# Designing a minibinder for YtrA

The target is YtrA, a bacterial HTH-type transcriptional repressor.

Target sequence: MEFNQNKPIYLQIADGILEKILSSELKEGDRILSVRELGAELGVNPNTVMRSYEKLTLDGIIYNQRGIGYFVADGARSAALKNSRADFLENELPQILRRMELLGLDPKDFLK

Starting minibinder: SVEFSEEQIRILKNLYEIMRKLAKVLKGQELEDAYFDIVDILFEVFGGDDDDDDDYDGDYYMEALEFLREAFRSILREAQ

Co-folded model of the target and the binder:
Amino acid sequence: MEFNQNKPIYLQIADGILEKILSSELKEGDRILSVRELGAELGVNPNTVMRSYEKLTLDGIIYNQRGIGYFVADGARSAALKNSRADFLENELPQILRRMELLGLDPKDFLK
Amino acid sequence: SVEFSEEQIRILKNLYEIMRKLAKVLKGQELEDAYFDIVDILFEVFGGDDDDDDDYDGDYYMEALEFLREAFRSILREAQ
């Protein structure tokens, strides 16, 4: 997994898990890698993975079962869609529109 | 169940009070970012003073994290 410098790494890790849920690679009830396993796989400090998992836990995407591991939560797909739509509408689309304005591009020229 | 030392309890109470104060002036993403910064502090305190071999699912750290998460959820409900 390659990380860009314009977004915190822990959010990019969380995006990766959300994408796997939206693509059905991860299904509700699936066990996911531990903090240490994912940190080793990605070459990332486990503290950063833990921050990602706490965000996903807070958002209802995953949950921890002590002594066993982390699991994809019930309703995780619906929550993942909600998160991804909100992020796109609040953060990505405004930047695209601003950049189009700076380049002299009219968004209407690209619609129907 | 784990028993926290007096110092650990004091630290947890201090982190809770910091969260409450921040919730009065921060909203949305700024408040959520502050929560994650507090979680990082929690790990520094309850995950050990560590070396390279961290205990990310240790009973002390996980119990403190569960307390902090529930406290944060409670603060958010009160802000409504």
């Amino acid at each position: 997994m390659e990380f860009n410098q314009n977004k915190p790494i822990y959010l990019q890790i969380a995006d990766g898990i959300l994408e796997k849920i939206l693509s059905s690679e991860l299904k509700e009830g699936d066990r996911i890698l531990s903090v240490r396993e994912l940190g080793a796989e990605l070459g990332v400090n486990p503290n950063t993975v833990m921050r990602s998992y706490e965000k996903l836990t807070l958002d209802g995407i995953i949950y921890n079962q002590r002594g066993i591991g982390y699991f994809v939560a019930d309703g995780a797909r619906s929550a993942a869609l909600k998160n991804s739509r909100a992020d796109f509408l609040e953060n990505e689309l405004p930047q695209i529109l601003r950049r189009m304005e700076l380049l002299g591009l009219d968004p209407k020229d690209f619609l129907k | 169940s784990v028993e926290f030392s007096e110092e650990q309890i004091r630290i947890l109470k201090n982190l809770y009070e910091i969260m409450r104060k921040l919730a009065k002036v921060l909203k949305g993403q700024e408040l959520e970012d502050a929560y994650f910064d507090i979680v990082d502090i929690l790990f520094e305190v309850f995950g050990g003073d560590d070396d390279d071999d961290d205990d990310y699912d240790g009973d002390y750290y996980m119990e403190a994290l569960e307390f902090l998460r529930e406290a944060f959820r409670s603060i958010l409900r009160e802000a409504q």

All structures and binding outcomes here are computed predictions, not experimental measurements.

## Asp53→Trp/Glu66→Pro

Predicted engagement of the target by the Asp53→Trp/Glu66→Pro variant wanes, so the starting sequence remains the working design. The binder's loop residue Asp53 and helix 3 residue Glu66 form salt bridges with target Arg36 and Arg66, respectively. Neither replacement is charged, proline may disrupt the helix, and no reliable complex emerges.

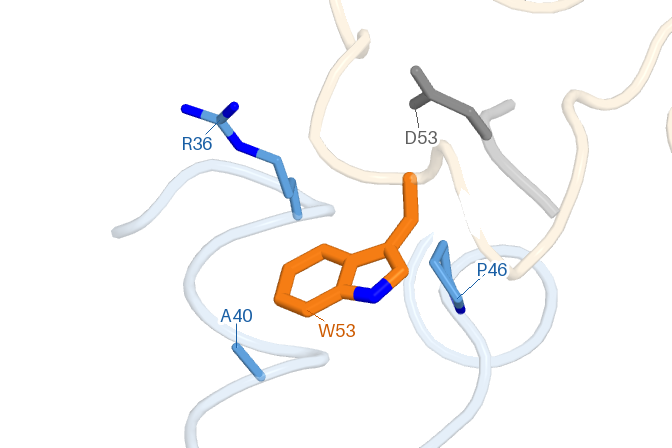
Asp53→Trp near target Arg36, Ala40 and Pro46, with the old side chain gray, the new one orange and target residues blue. These views use one predicted model apiece and draw its polar contacts as dashes; the description keeps to bonds found in a majority of the models.

## Asp54→Tyr/Asp59→Glu

Introduced into the working design, Asp54→Tyr/Asp59→Glu produces a predicted gain in binding, and both changes are kept. Loop position 54 retains its backbone hydrogen bond to target Arg36, while position 59 in helix 3 makes no lasting target contact before or after. The contacts leave the gain unexplained.

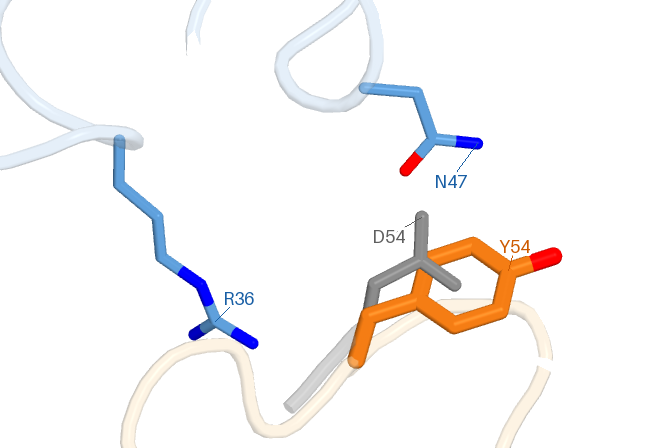
Asp54→Tyr with target Arg36 and Asn47.

## Phe36→Lys/Tyr54→Val

The Phe36→Lys/Tyr54→Val variant is predicted to bind far worse and is dropped. Phe36, in binder helix 2, lies against target Tyr10, Arg51, Glu54 and Lys55, whereas Tyr54 bonds through its backbone. The variant cannot be placed reliably, plausibly because lysine puts a positive charge beside two others, though either change could contribute.

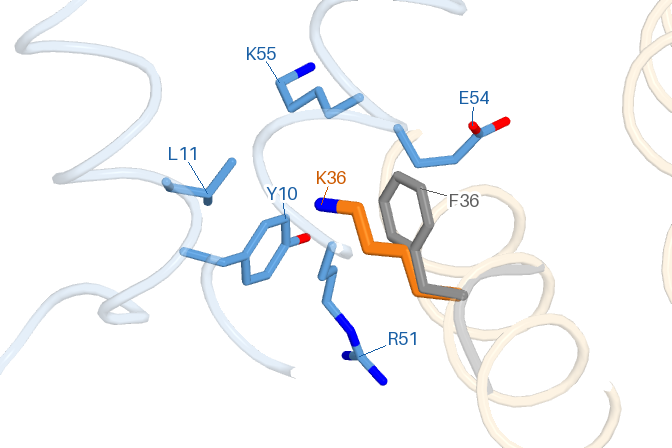
Phe36→Lys overlaid on the earlier pose, with target Tyr10, Arg51, Glu54 and Lys55.

## Asp40→Tyr

In a word, the prediction for Asp40→Tyr is neutral, and Asp40 stays. This helix 2 position trades a salt bridge with target Arg51 for packing against target Asn47, which may offset the loss.

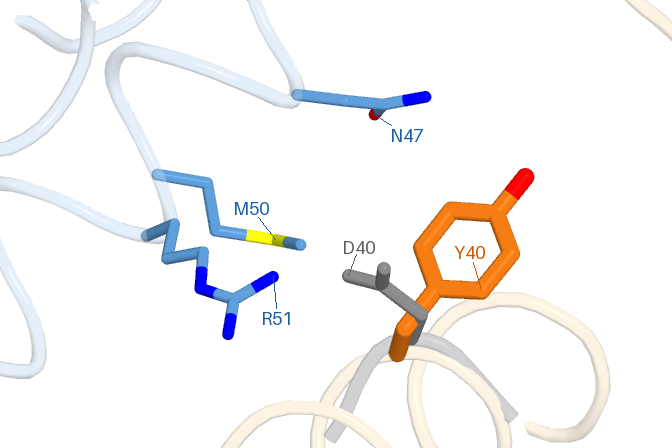
Asp40→Tyr with target Asn47, Met50 and Arg51.

## Asp40→Thr/Phe72→Ala

Predicted affinity following Asp40→Thr/Phe72→Ala falls sharply relative to the working design, so neither is kept. Threonine cannot form the salt bridge to target Arg51, and alanine removes the helix 3 ring that covers target Leu58. No dependable binding geometry remains, and the two effects cannot be separated.

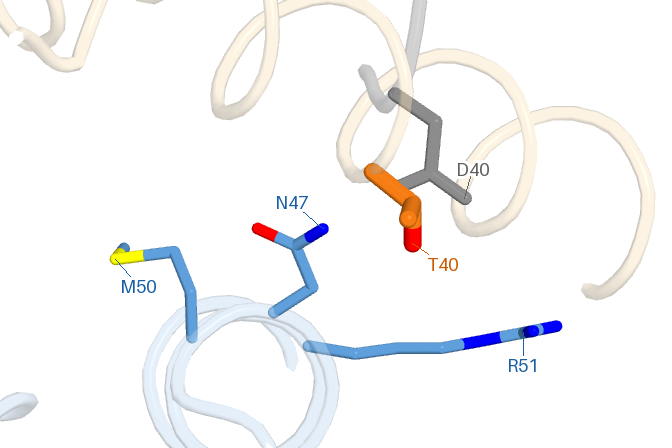
Asp40→Thr with target Asn47, Met50 and Arg51.

## Tyr61→Val

Modelled engagement by the Tyr61→Val variant persists about unchanged, and Tyr61 is retained. The shorter helix 3 side chain no longer reaches target Met50. Binder Tyr56 also leaves Met50 and Asp53 loses its salt bridge, while binder Val39 gains contact with target Glu54. A ring at 61 appears dispensable here.

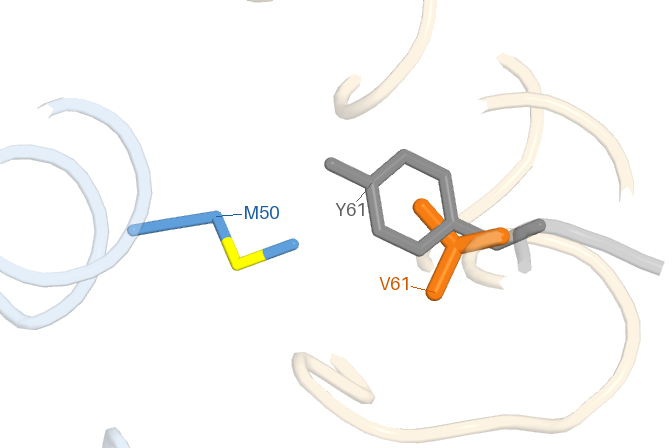
Tyr61→Val with target Met50.

## Tyr54→Phe

Tyr54→Phe produces no net change in predicted binding and is not adopted. The backbone hydrogen bond to target Arg36 survives, suggesting that the hydroxyl adds little. Elsewhere, binder Phe43 shifts from target Met50 to Asn47, and binder Asp33 and Asp53 lose their bonds to target Tyr10 and Arg36.

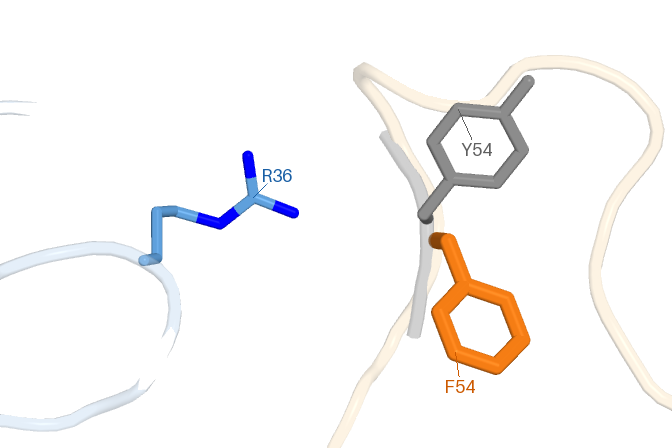
Tyr54→Phe with target Arg36.

## Glu63→Tyr/Arg73→Trp

The Glu63→Tyr/Arg73→Trp variant is expected to bind worse and is set aside. In binder helix 3, Glu63 pairs with target Arg66, and Arg73 hydrogen-bonds to the backbone of target Thr57. Aromatic rings probably substitute poorly for these flexible, charged side chains, and the variant's placement is uncertain.

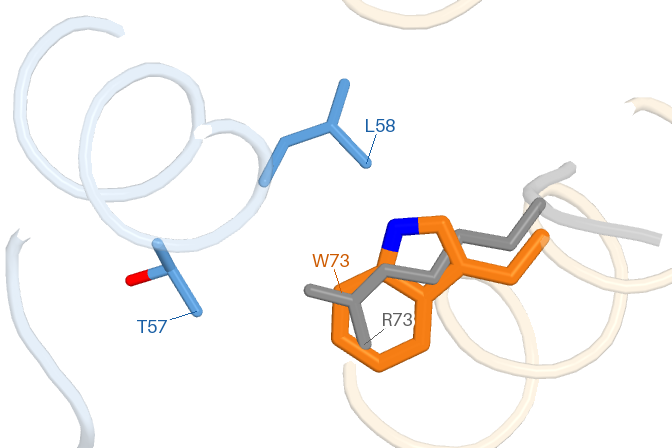
Arg73→Trp with target Thr57 and Leu58.

## Phe36→Gln

The computed verdict on Phe36→Gln is much worse, so Phe36 stays. This change alone leaves no trustworthy complex. The ring of target Tyr10 and the hydrocarbon stems of target Arg51, Glu54 and Lys55 seem to need a nonpolar partner, which also fits the lysine result.

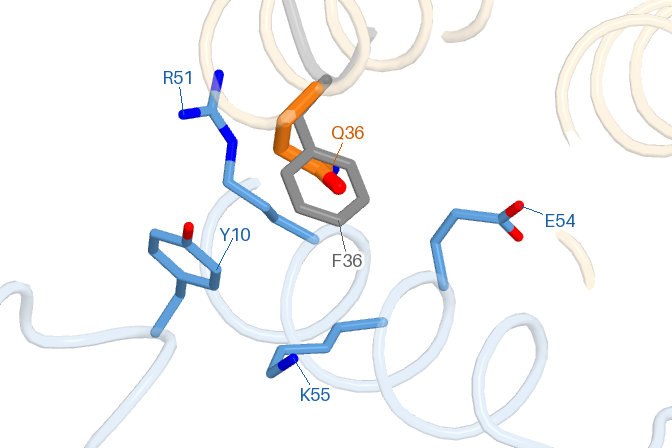
Phe36→Gln overlaid on the earlier pose, with target Tyr10, Arg51, Glu54 and Lys55.

## Phe36→Leu/Met62→Leu

With Phe36→Leu/Met62→Leu, predicted affinity increases, and this becomes the working design. Leu36 keeps nonpolar contact with target Tyr10, Arg51 and Glu54, gives up Lys55 and adds a backbone hydrogen bond to Arg51. In helix 3, Leu62 meets target Asn64 as methionine does.

Binder Val39 and Arg69 gain packing on target Glu54 and Leu58, while Phe43 moves from target Met50 to Asn47 and Tyr56 loses packing on both. The smaller residue at 36 may seat the helix better, but its effect is not isolated.

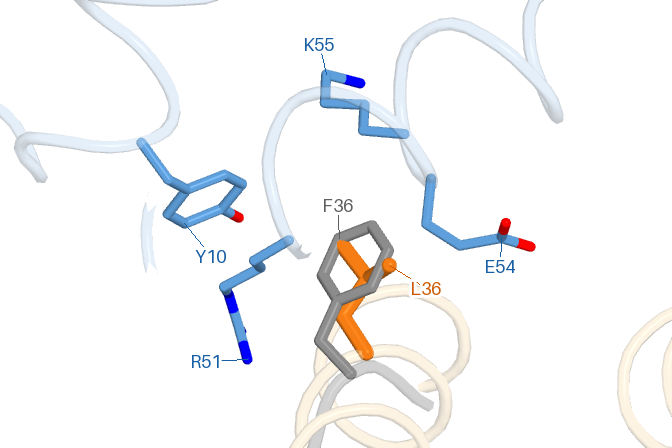
Phe36→Leu with target Tyr10, Arg51, Glu54 and Lys55.

## Tyr35→Thr

Predicted engagement by the Tyr35→Thr variant drops steeply, and the change is discarded. From binder helix 2, Tyr35 hydrogen-bonds to target Glu54 and rests against both Glu54 and Leu58. Threonine is probably too short for either role, and no convincing complex forms.

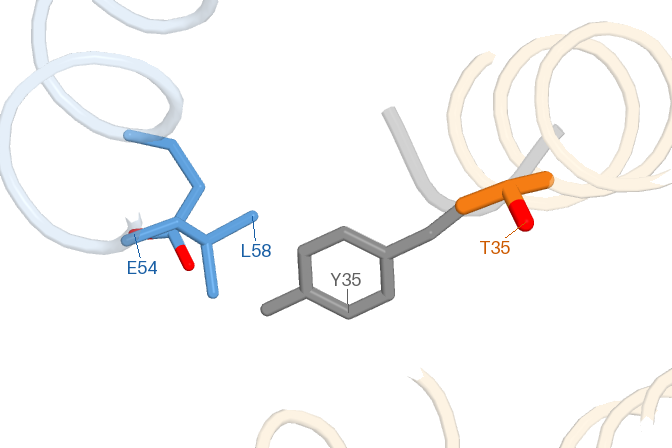
Tyr35→Thr overlaid on the earlier pose, with target Glu54 and Leu58.

## Tyr54→Gly

In the working design, Tyr54→Gly yields a computed gain in binding and is carried forward. Both residues only graze target Arg36. Nearby, binder Tyr56 gains a hydrogen bond to the backbone of target Asn47 and packing on Met50, although binder Phe43 and Leu62 lose contact with target Asn47 and Asn64. Glycine's flexibility may help the loop settle.

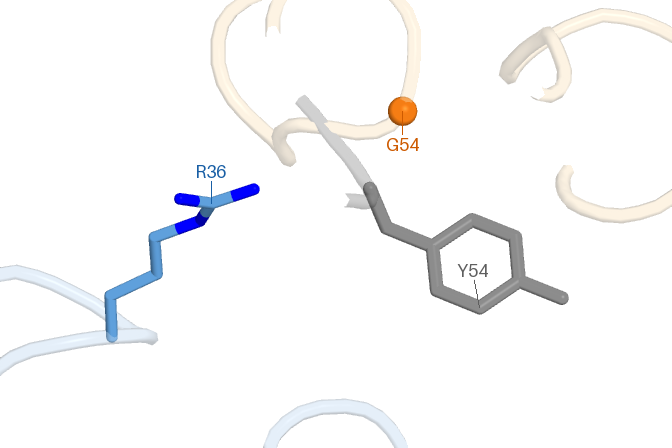
Tyr54→Gly with target Arg36.

## Asp33→Asn/Tyr61→Phe

The Asp33→Asn/Tyr61→Phe variant is predicted to bind better and becomes the working design. Asn33 in helix 2 preserves the hydrogen bond to target Tyr10 without a charge, and Phe61 still touches target Met50. Binder Tyr56 adds packing against target Arg36. Neither change can be credited alone.

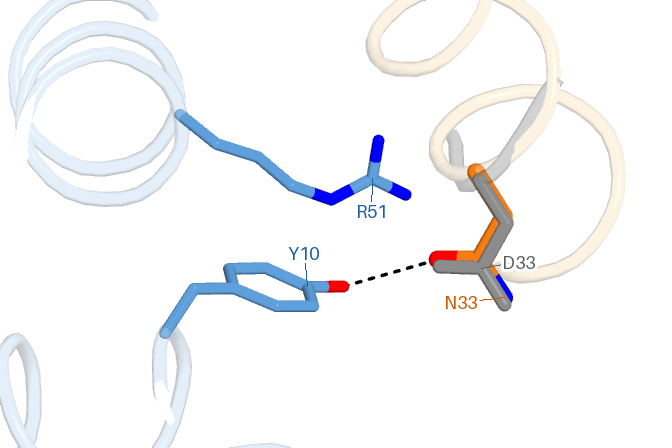
Asp33→Asn with target Tyr10 and Arg51.

## Phe61→Leu/Leu62→Met

For Phe61→Leu/Leu62→Met, the prediction in a word is worse, and both are rejected. Leu61 still reaches target Met50, while position 62 switches from target Arg66 to Asn64. Binder Asp53 releases target Arg36, and Tyr56 loses its bond to the target's Asn47 backbone, so the cost may lie in the loop.

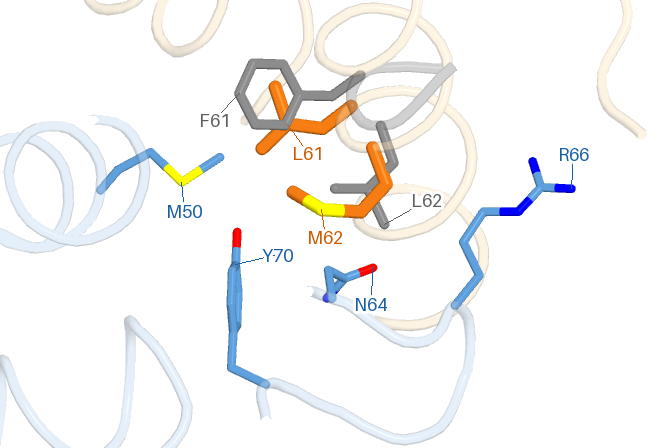
Phe61→Leu/Leu62→Met with target Met50, Asn64, Arg66 and Tyr70.

## Val39→Leu/Gly58→Ser

Expected affinity after Val39→Leu/Gly58→Ser decreases greatly, and the working design stands. Position 39 in helix 2 still meets target Glu54, and loop position 58 still has no stable target contact. Binder Glu63 gains packing on target Arg66, but Asp40, Phe43 and Tyr56 lose interactions with target Arg51, Met50 and Arg36, respectively. Extra bulk or a stiffer loop could be responsible.

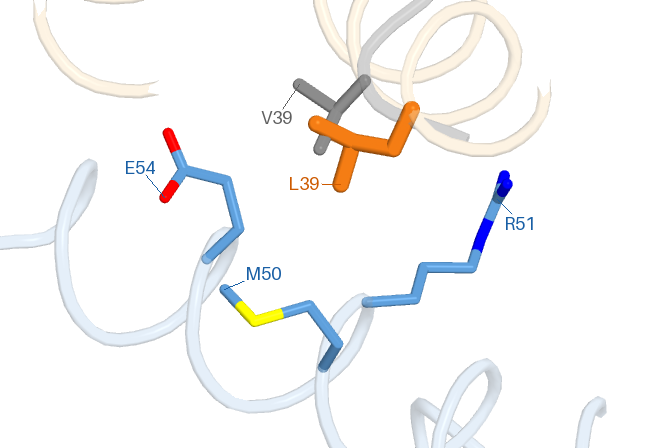
Val39→Leu with target Met50, Arg51 and Glu54.

## Phe61→Tyr/Leu76→Ala

Modelled engagement by the Phe61→Tyr/Leu76→Ala variant weakens, so neither change is kept. Tyr61 maintains contact with target Met50, and position 76 in helix 3 has no consistent target contact either way. Binder Phe43 and Tyr56 lose packing on target Met50 and Arg36, which suggests an indirect effect.

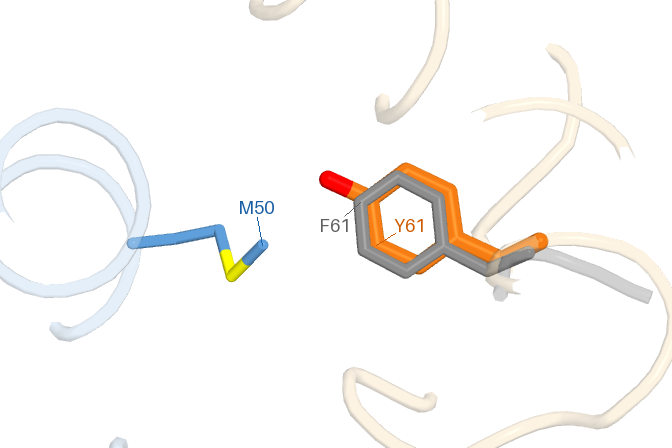
Phe61→Tyr with target Met50.

## Tyr56→His/Arg69→Ile

Tyr56→His/Arg69→Ile produces a large predicted loss in binding and is dropped. The loop's Tyr56 contacts target Val35, Arg36, Pro46, Asn47 and Met50, with hydrogen bonds to Asn47. Arg69 in helix 3 forms a salt bridge with target Glu54 and lies against Thr57 and Leu58. Both replacements are shorter, isoleucine is uncharged, and no reliable complex results.

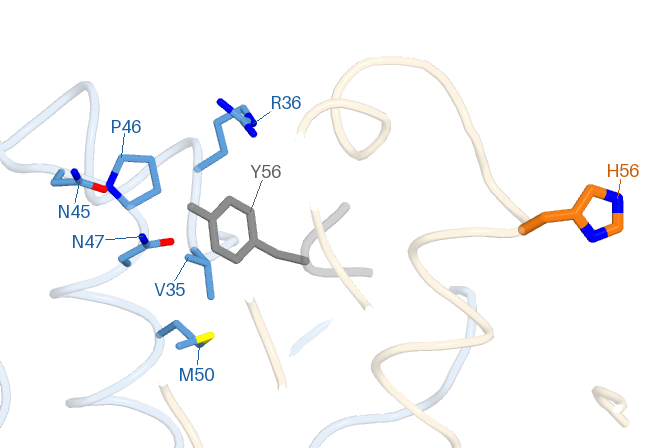
Tyr56→His overlaid on the earlier pose, with target Val35, Arg36, Asn45, Pro46, Asn47 and Met50.

## Leu36→Phe/Asp52→Glu

The Leu36→Phe/Asp52→Glu variant is expected to bind worse and is not kept. Phe36 touches the same target residues as Leu36, which by now include Lys55, but lacks the backbone hydrogen bond to Arg51. Loop position 52 makes no persistent target contact as either residue. Binder Val39 and Phe43 lose packing, and Tyr56 loses a hydrogen bond to target Asn47. This fits a preference for leucine at 36, though Glu52 may contribute.

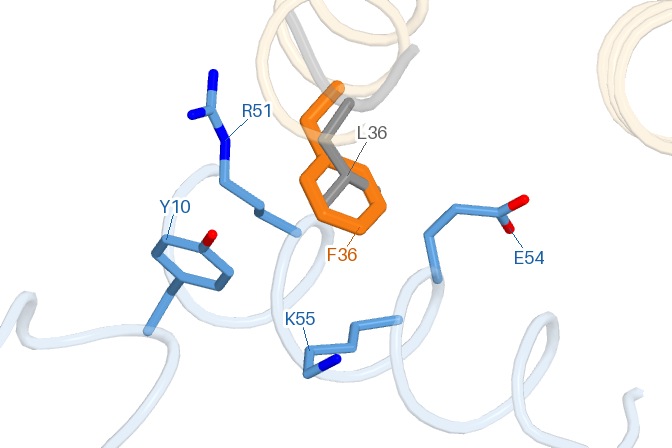
Leu36→Phe with target Tyr10, Arg51, Glu54 and Lys55.

## The final design

The best design carries Asp33→Asn/Phe36→Leu/Asp54→Gly/Asp59→Glu/Tyr61→Phe/Met62→Leu. It is predicted to bind far better than the start, with a confidently modelled interface.

Final sequence: SVEFSEEQIRILKNLYEIMRKLAKVLKGQELENAYLDIVDILFEVFGGDDDDDGDYDGEYFLEALEFLREAFRSILREAQ

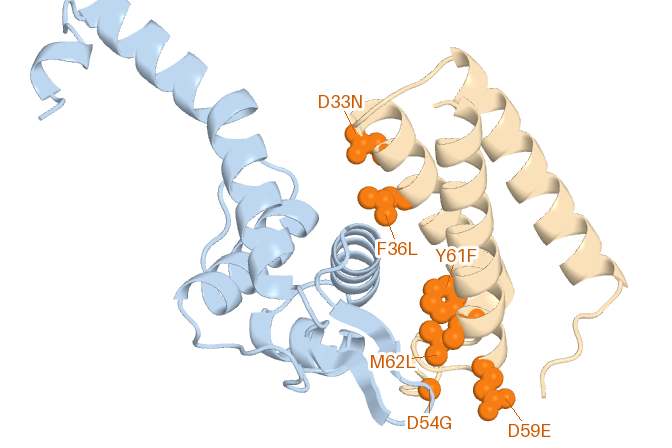
The final complex, with the target pale blue, the binder pale orange and side chains that differ from the start as orange spheres.

## What YtrA wants from a binder

The predictions favor a nonpolar residue at binder position 36, probably leucine, and tyrosine at 35 against target Glu54 and Leu58. Changing either position alone, to glutamine and threonine respectively, is very costly. They also favor flexible glycine at 54, near a Tyr56 that spans the patch around target Asn47.

Other support comes from modelled contacts and paired changes, so it is less certain. Binder Val39, Phe43, Phe61 and Phe72 supply nonpolar packing, and Asn33 hydrogen-bonds to target Tyr10. Acidic binder residues meet the target's arginines: Asp37 and Asp40 at Arg51, Asp53 at Arg36, and Glu63 and Glu66 at Arg66. Binder Arg69 and Arg73 engage target Glu54 and the Thr57–Leu58 backbone.

The predictions argue against polar residues at 36, shrinking the main aromatic contacts, proline in helix 3, removing several charged contacts at once, and enlarging Val39 while replacing Gly58.